The nanobody covers a surface of a bacterial putative zinc ribbon domain-containing protein where loops near the N-terminus meet a helical region, mixing acidic, polar and hydrophobic side chains. All structures and binding changes described here are computed predictions, not experimental observations.

Target sequence: MEEKICQSCGMNMKSAEDFGTNADGTRNEEYCIYCYQNGTFTRDVTMEEMVETNLEYLDHWNKETGNNFTPDEARPMLREFLSILKRWNKE

Starting nanobody: EVQLVESGGGLVQPGRSLTLSCAASYFRIKNFYMGWYRQAPGKQRELVAAILASGTNYADSVKGRFTISRDNAKNSIYLQMNSLRPEDTALYYCAAAAFGRGPKLYWGQGTQVTVSS

The two are predicted to dock like this:
Amino acid sequence: MEEKICQSCGMNMKSAEDFGTNADGTRNEEYCIYCYQNGTFTRDVTMEEMVETNLEYLDHWNKETGNNFTPDEARPMLREFLSILKRWNKE
Amino acid sequence: EVQLVESGGGLVQPGRSLTLSCAASYFRIKNFYMGWYRQAPGKQRELVAAILASGTNYADSVKGRFTISRDNAKNSIYLQMNSLRPEDTALYYCAAAAFGRGPKLYWGQGTQVTVSS
């Protein structure tokens, strides 16, 4: 089974409980439970606000991956990363 | 389940070049942090090069000599290793991680690079 990433926040969705829900109650395969419930996004935020949310995990992420990015270094990388996800891609 | 398969290692003389490849299965690499790591005998595993979106990061010891690249169509990353030195001798691993809540790092089995006269 293909490993999925939330197309809103970038979270890895590994377990059934990580996935969001559609309006009819079925599993949404594109967004996580924290971003998408009952067929709608749980938060009305901009992509830049989502970047700042992801920066809250930067210290842990640096430790796990052996990186030492500062928030200022990570912000443009996260901005570019999020911009390719379905929620933020204006295609 | 996530699979990462490295290839391209070998025995080379100092000053020569090698290209490592890592083919990914069961996930799309464009949505993940991808990195090359290496572990020399008796040493801890260290980051060599990483790519997230279009951004890259390199260990100081390899800057200007190594280049990480990504081919999303082939679901693969590469490491171009130029001007190889004996201290680059190590087992090289491909790794992948999601960003955000609860990151997990996935590893390949590694490919050996030996730089020796």

Numbering runs sequentially along each chain, without an antibody scheme. Substitutions are always in the binder. Each trial is compared with the reference, the best design so far, which is initially the starting nanobody.

## Trial 1: Y33 and R101

Per the model, binding after Y33→S and R101→V moves sharply downward from the reference. Y33 lies against target W61 and T65 and hydrogen-bonds to N67, while R101 rests on target M11, Y34 and Y57. The variant cannot be placed reliably. Shorter side chains plausibly leave both patches uncovered.

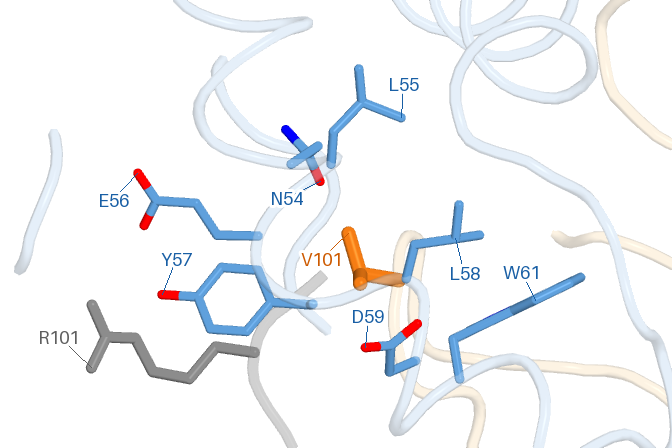
R101→V is overlaid on the reference pose near target N54, Y57 and W61, with the old side chain gray, the new one orange and target residues blue. In every panel, a dashed line is a polar contact in that particular model; a bond that most other predictions lack is treated as absent in the text.

## Trial 2: Y26 and F32

Between the reference and the variant with Y26→G and F32→Y, neither is predicted to bind better. Position 26 loses its backbone hydrogen bond to target E3, while either ring at 32 meets target I5. That bond appears dispensable here, and the reference stays.

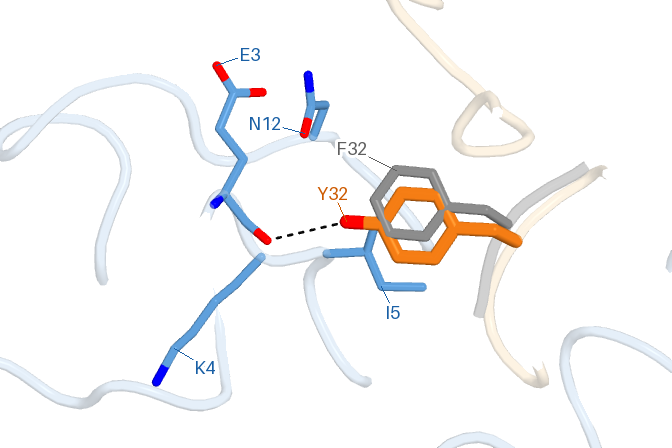
F32→Y is shown with target E3, I5 and N12.

## Trial 3: N31

For predicted binding, N31→W is beneficial. Asparagine at this CDR1 position touches only target I5, whereas tryptophan also reaches target I84 and L85. Its broad ring probably buries hydrophobic surface that the small amide leaves exposed. This variant becomes the reference.

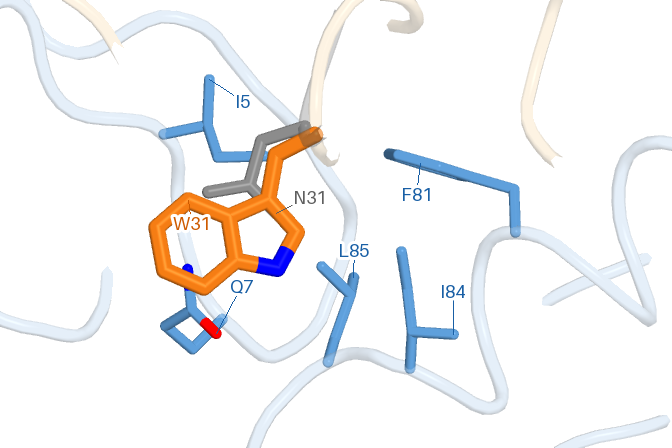
N31→W is shown with target I5, I84 and L85.

## Trial 4: F99 and Y106

With F99→D and Y106→K, modelled binding is probably looser than the reference's. In CDR3, position 99 leaves target N54, W61 and L78 for M11 and N12. K106 replaces hydrogen bonds to target E3 and N12 with a salt bridge to E3. That pairing may not repay the lost hydrophobic contact.

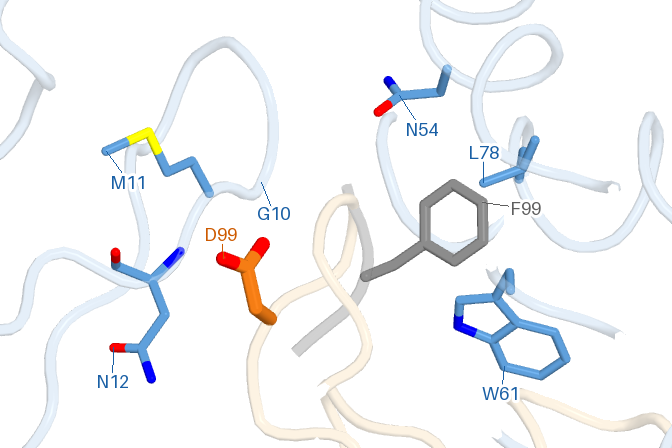
F99→D is shown with target M11, N12, W61 and L78.

## Trial 5: A53 and N57

Introducing A53→R and N57→S into CDR2 keeps predicted affinity about the same. R53 stays against target E80 and exchanges F81 for I84, while S57 lets go of target N67 and F69. New backbone hydrogen bonds from CDR3 may offset the losses. Neither substitution is kept.

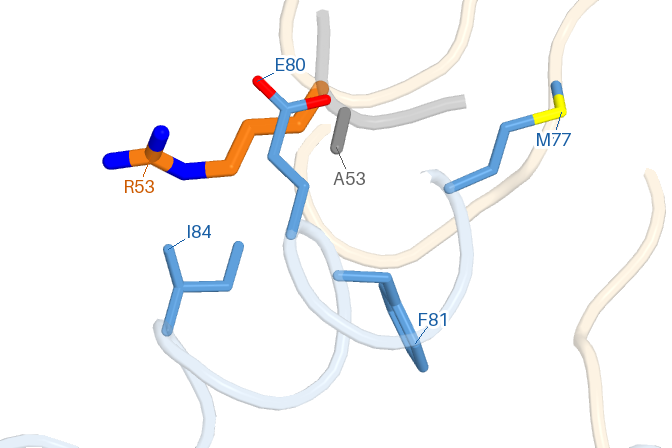
A53→R is shown with target E80, F81 and I84.

## Trial 6: Y33 and F99

Per the model, binding after Y33→H and F99→T falls far below the reference. Both original rings touch target W61, and F99 also meets target N54 and L78. No dependable structure emerges, but smaller, more polar residues may cover this region poorly.

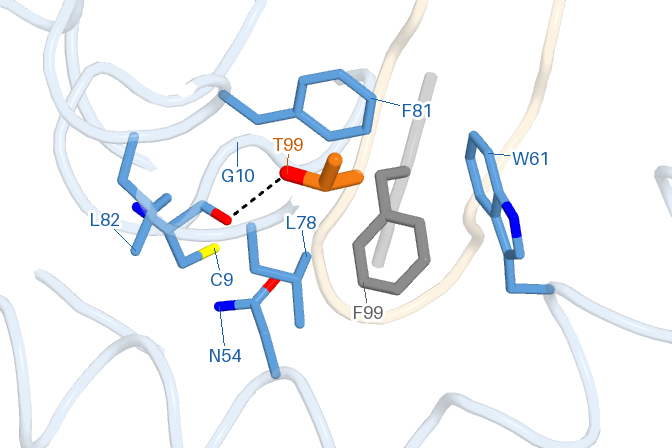
F99→T is shown with target N54, W61 and L78.

## Trial 7: F99 and Y106

Of the reference and the variant with F99→Q and Y106→R, the better predicted binder is the variant. Q99 gives up the ring's contacts but hydrogen-bonds to target W61, touches F81 and pairs backbone to backbone with G10. R106 trades tyrosine's hydrogen bonds for a salt bridge to target E3. Binder G100 and L105 also gain backbone bonds, suggesting a better-seated CDR3. Both substitutions carry forward.

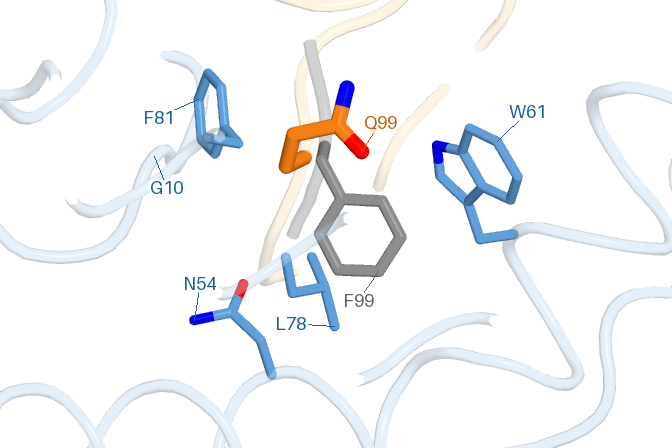
F99→Q is shown with target G10, W61 and F81.

## Trial 8: R28 and A98

For computed binding, R28→K with A98→M is strongly detrimental. In the reference, R28 touches target E2 and A98 sits against target N12. Methionine may be too bulky there, but the variant has no reliable placement to confirm this.

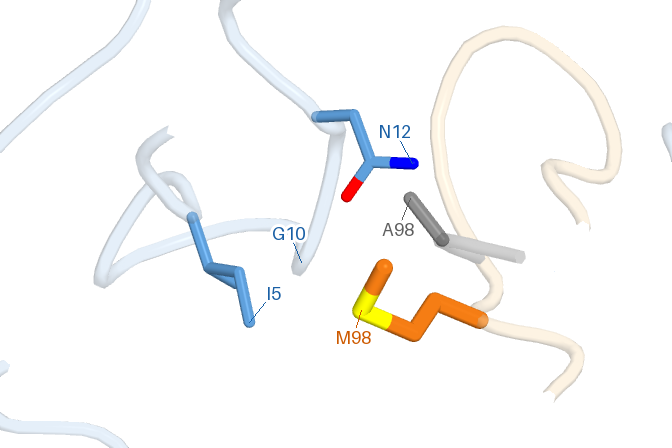
A98→M is shown with target I5, G10 and N12.

## Trial 9: W31 and R106

With W31→Y and R106→Y, modelled binding is probably indistinguishable from the reference's. Y31 loses target Q7 but still covers I5, I84 and L85. Y106 exchanges the salt bridge for a hydrogen bond to target N12. This hints that Q99 matters more than R106 in trial 7, though neither is tested alone. The reference retains W31 and R106.

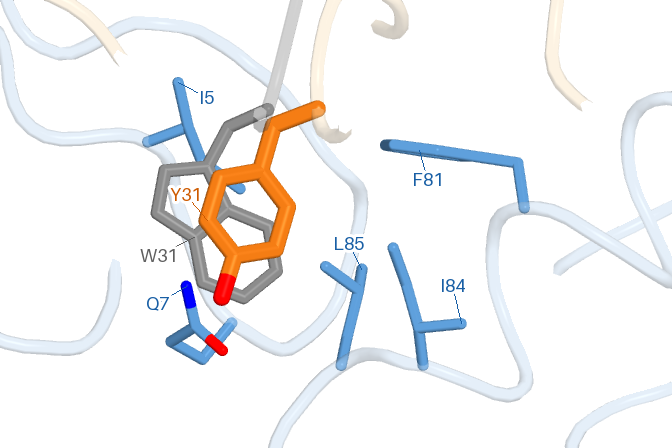
W31→Y is shown with target I5, Q7, I84 and L85.

## Trial 10: Y33 and R101

Introducing Y33→W and R101→I greatly lowers predicted affinity and leaves the binding geometry uncertain. Tryptophan lacks the hydroxyl that tyrosine can offer target N67, and isoleucine lacks arginine's reach across target M11, Y34 and Y57. Either could be responsible.

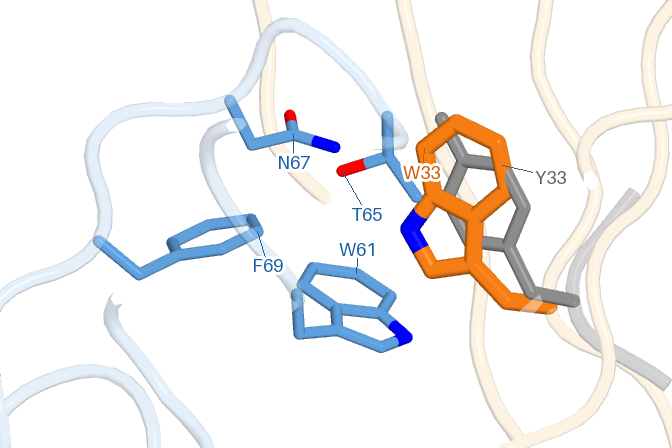
Y33→W is shown with target W61, T65 and N67.

## Trial 11: Y26 and G100

Per the model, binding after Y26→A and G100→H drops steeply, with no trustworthy complex. The original residues make backbone hydrogen bonds to target E3 and N54, respectively. Since position 26 tolerates glycine in trial 2, suspicion falls on position 100, where the loop may need glycine's flexibility.

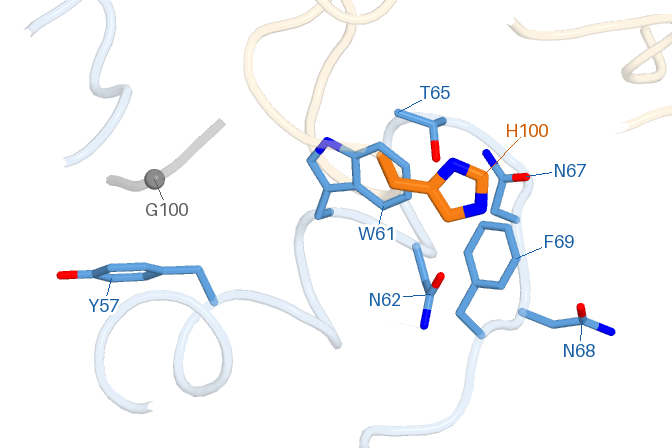
G100→H is overlaid on the reference pose near target Y57, W61 and T65.

## Trial 12: F32 and L105

Of the reference and the variant with F32→M and L105→H, the better predicted binder is by far the reference. M32 only grazes target I5, which phenylalanine covers. H105 stays against target E64 and T65, with altered hydrogen bonding. Binder V2, Y33 and N57 also lose contacts, so the cost may be spread across the interface.

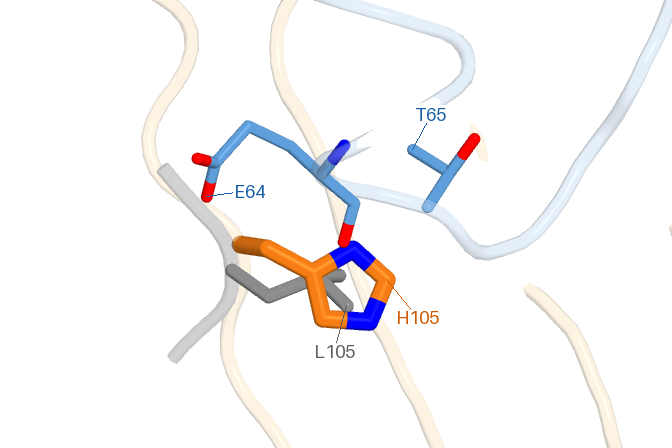
L105→H is shown with target E64 and T65.

## Trial 13: R101 and R106

For predicted binding, R101→I with R106→Y is highly detrimental. I101 keeps target Y57 but exchanges M11 and Y34 for C9 and N54. Y106 hydrogen-bonds to target E3 in place of the salt bridge. Because trial 9 tolerates Y106, losing R101 is the likelier cause.

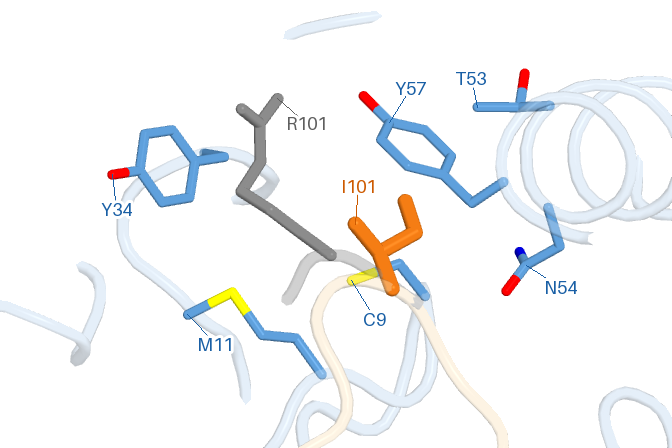
R101→I is shown with target C9, M11, Y34 and Y57.

## Trial 14: Q99 and L105

With Q99→T and L105→Y, modelled binding is probably much looser than the reference's. T99 still touches target F81 but loses the hydrogen bonds to G10 and W61. Y105 stays on target E64 and T65 without the backbone bond to E64. Contact alone apparently cannot replace these polar anchors.

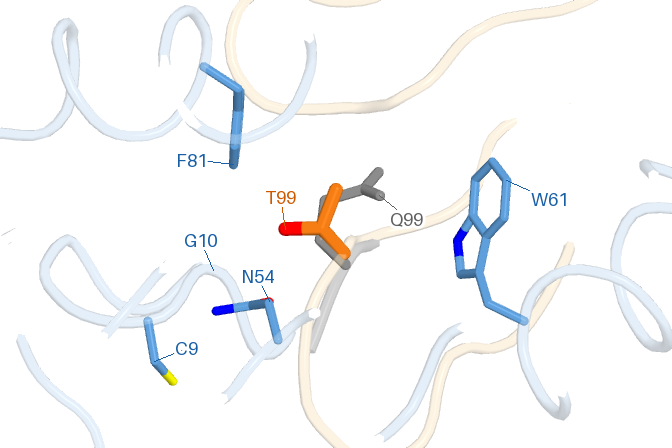
Q99→T is shown with target G10, W61 and F81.

## Trial 15: A98 and Q99

Introducing A98→L and Q99→F sharply lowers expected affinity. L98 still meets target N12, and F99 lies against target W61 and L78 without glutamine's hydrogen bonds. Binder G100 and L105 lose their backbone bonds too, suggesting that the CDR3 arrangement from trial 7 comes undone.

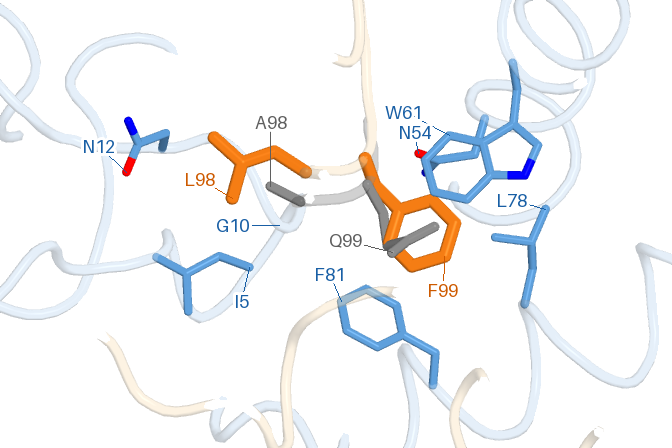
Q99→F and A98→L are shown with target N12, W61 and L78.

## Trial 16: A53 and G55

Per the model, binding after A53→V and G55→S moves strongly upward. V53 keeps target E80 and adds F81. Where glycine only brushes target E80, S55 hydrogen-bonds to it and touches target M77. These modest enlargements seem to suit a helix offering both a carboxylate and hydrophobic surface. Both enter the reference, their separate contributions unknown.

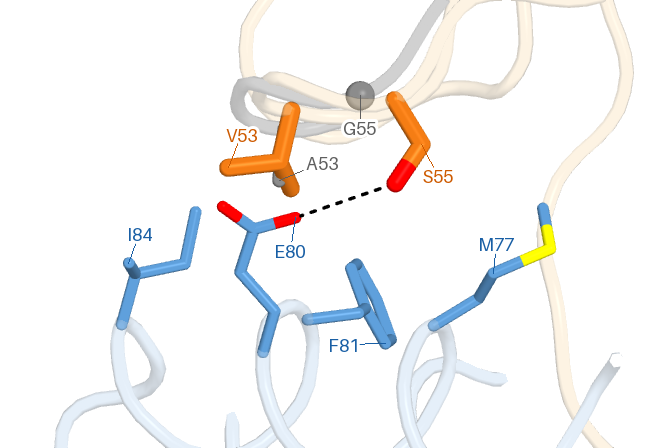
A53→V and G55→S are shown with target M77, E80 and F81.

## Trial 17: N57 and R101

Of the reference and the variant with N57→T and R101→I, the reference is predicted to bind far better. T57 keeps target F69 but loses the hydrogen bond to N67, and I101 retains only target Y57. As in trial 13, isoleucine seems too short to reach target M11 and Y34.

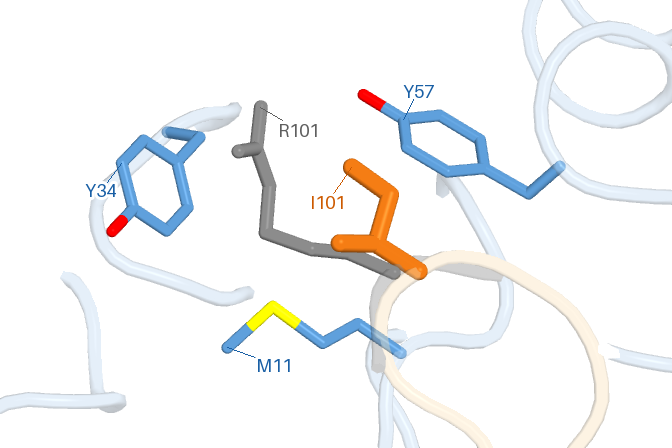
R101→I is shown with target M11, Y34 and Y57.

## Trial 18: K104

For computed binding, K104→Y is severely detrimental. Lysine scarcely meets target E64, whereas tyrosine hydrogen-bonds to target E3 and touches N12. These local gains do not explain the result. Binder R28, Y33 and S55 lose contacts, so the ring may shift the whole nanobody.

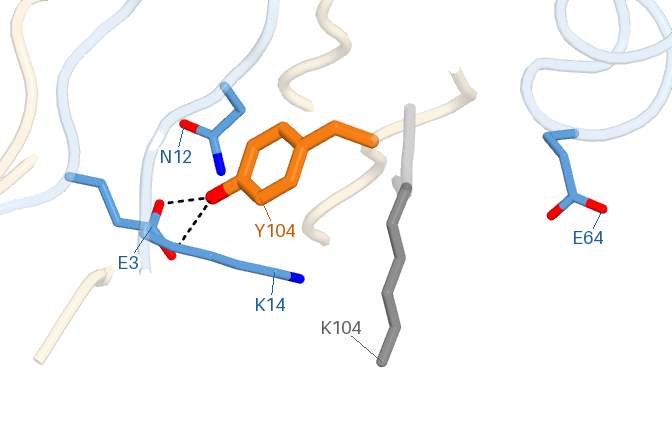
K104→Y is shown with target E3, N12 and E64.

## Trial 19: Y33 and A97

With Y33→G and A97→L, modelled binding is probably far looser than the reference's. G33 makes no lasting contact. L97 covers target W61 and T65, where alanine only skims T65. Leucine thus reaches tyrosine's former partners but apparently cannot replace its ring and its hydrogen bond to target N67.

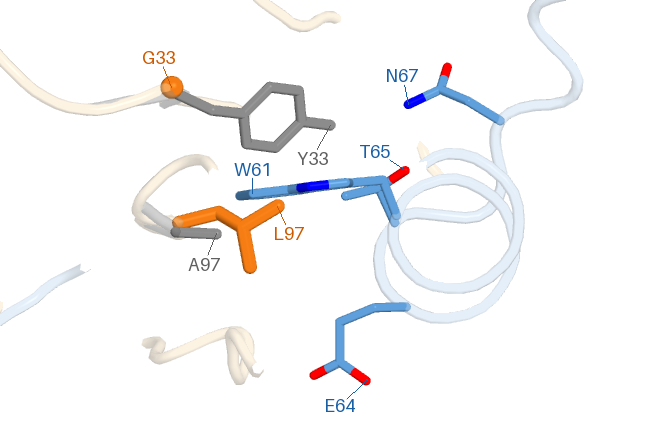
Y33→G and A97→L are shown with target W61, T65 and N67.

## The resulting design

The best design is the trial 16 variant, carrying N31→W, A53→V, G55→S, F99→Q and Y106→R. It is predicted to bind far better than the start, with a confidently modelled interface.

Final sequence: EVQLVESGGGLVQPGRSLTLSCAASYFRIKWFYMGWYRQAPGKQRELVAAILVSSTNYADSVKGRFTISRDNAKNSIYLQMNSLRPEDTALYYCAAAAQGRGPKLRWGQGTQVTVSS

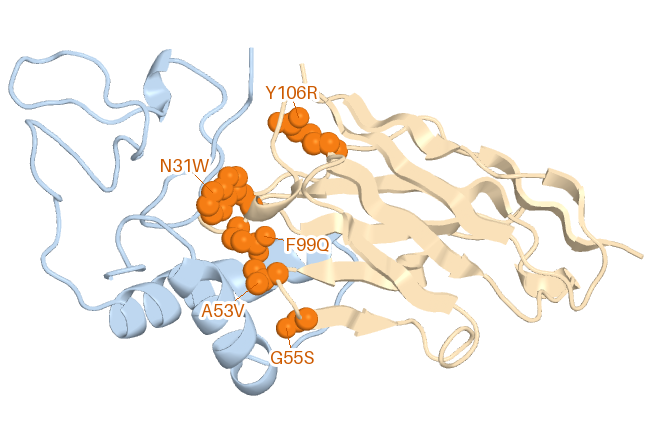
The final complex shows the target in pale blue and the binder in pale orange, with side chains that differ from the start as orange spheres.

In CDR1, the predictions favor a large aromatic residue at 31, tryptophan or tyrosine, over target I5, I84 and L85. They also favor a ring at 32 beside target I5, and tyrosine at 33 against target W61, T65 and N67. In CDR2, they favor valine at 53 against target F81, together with serines at 54 and 55 that hydrogen-bond to target E80.

In CDR3, the preferred pattern is alanine at 98, glutamine at 99 to engage target G10 and W61, glycine at 100, a long arginine at 101 across target M11, Y34 and Y57, and leucine at 105 beside target E64. Binder positions 26 and 106 appear more permissive.

The predictions disfavor tyrosine at binder position 104. Less certainly, because the evidence comes from paired substitutions, they argue against replacing Y33 or R101, adding bulk at 98 or 100, or placing aspartate or threonine at 99. A new contact appears worthwhile mainly when the rest of the interface stays seated.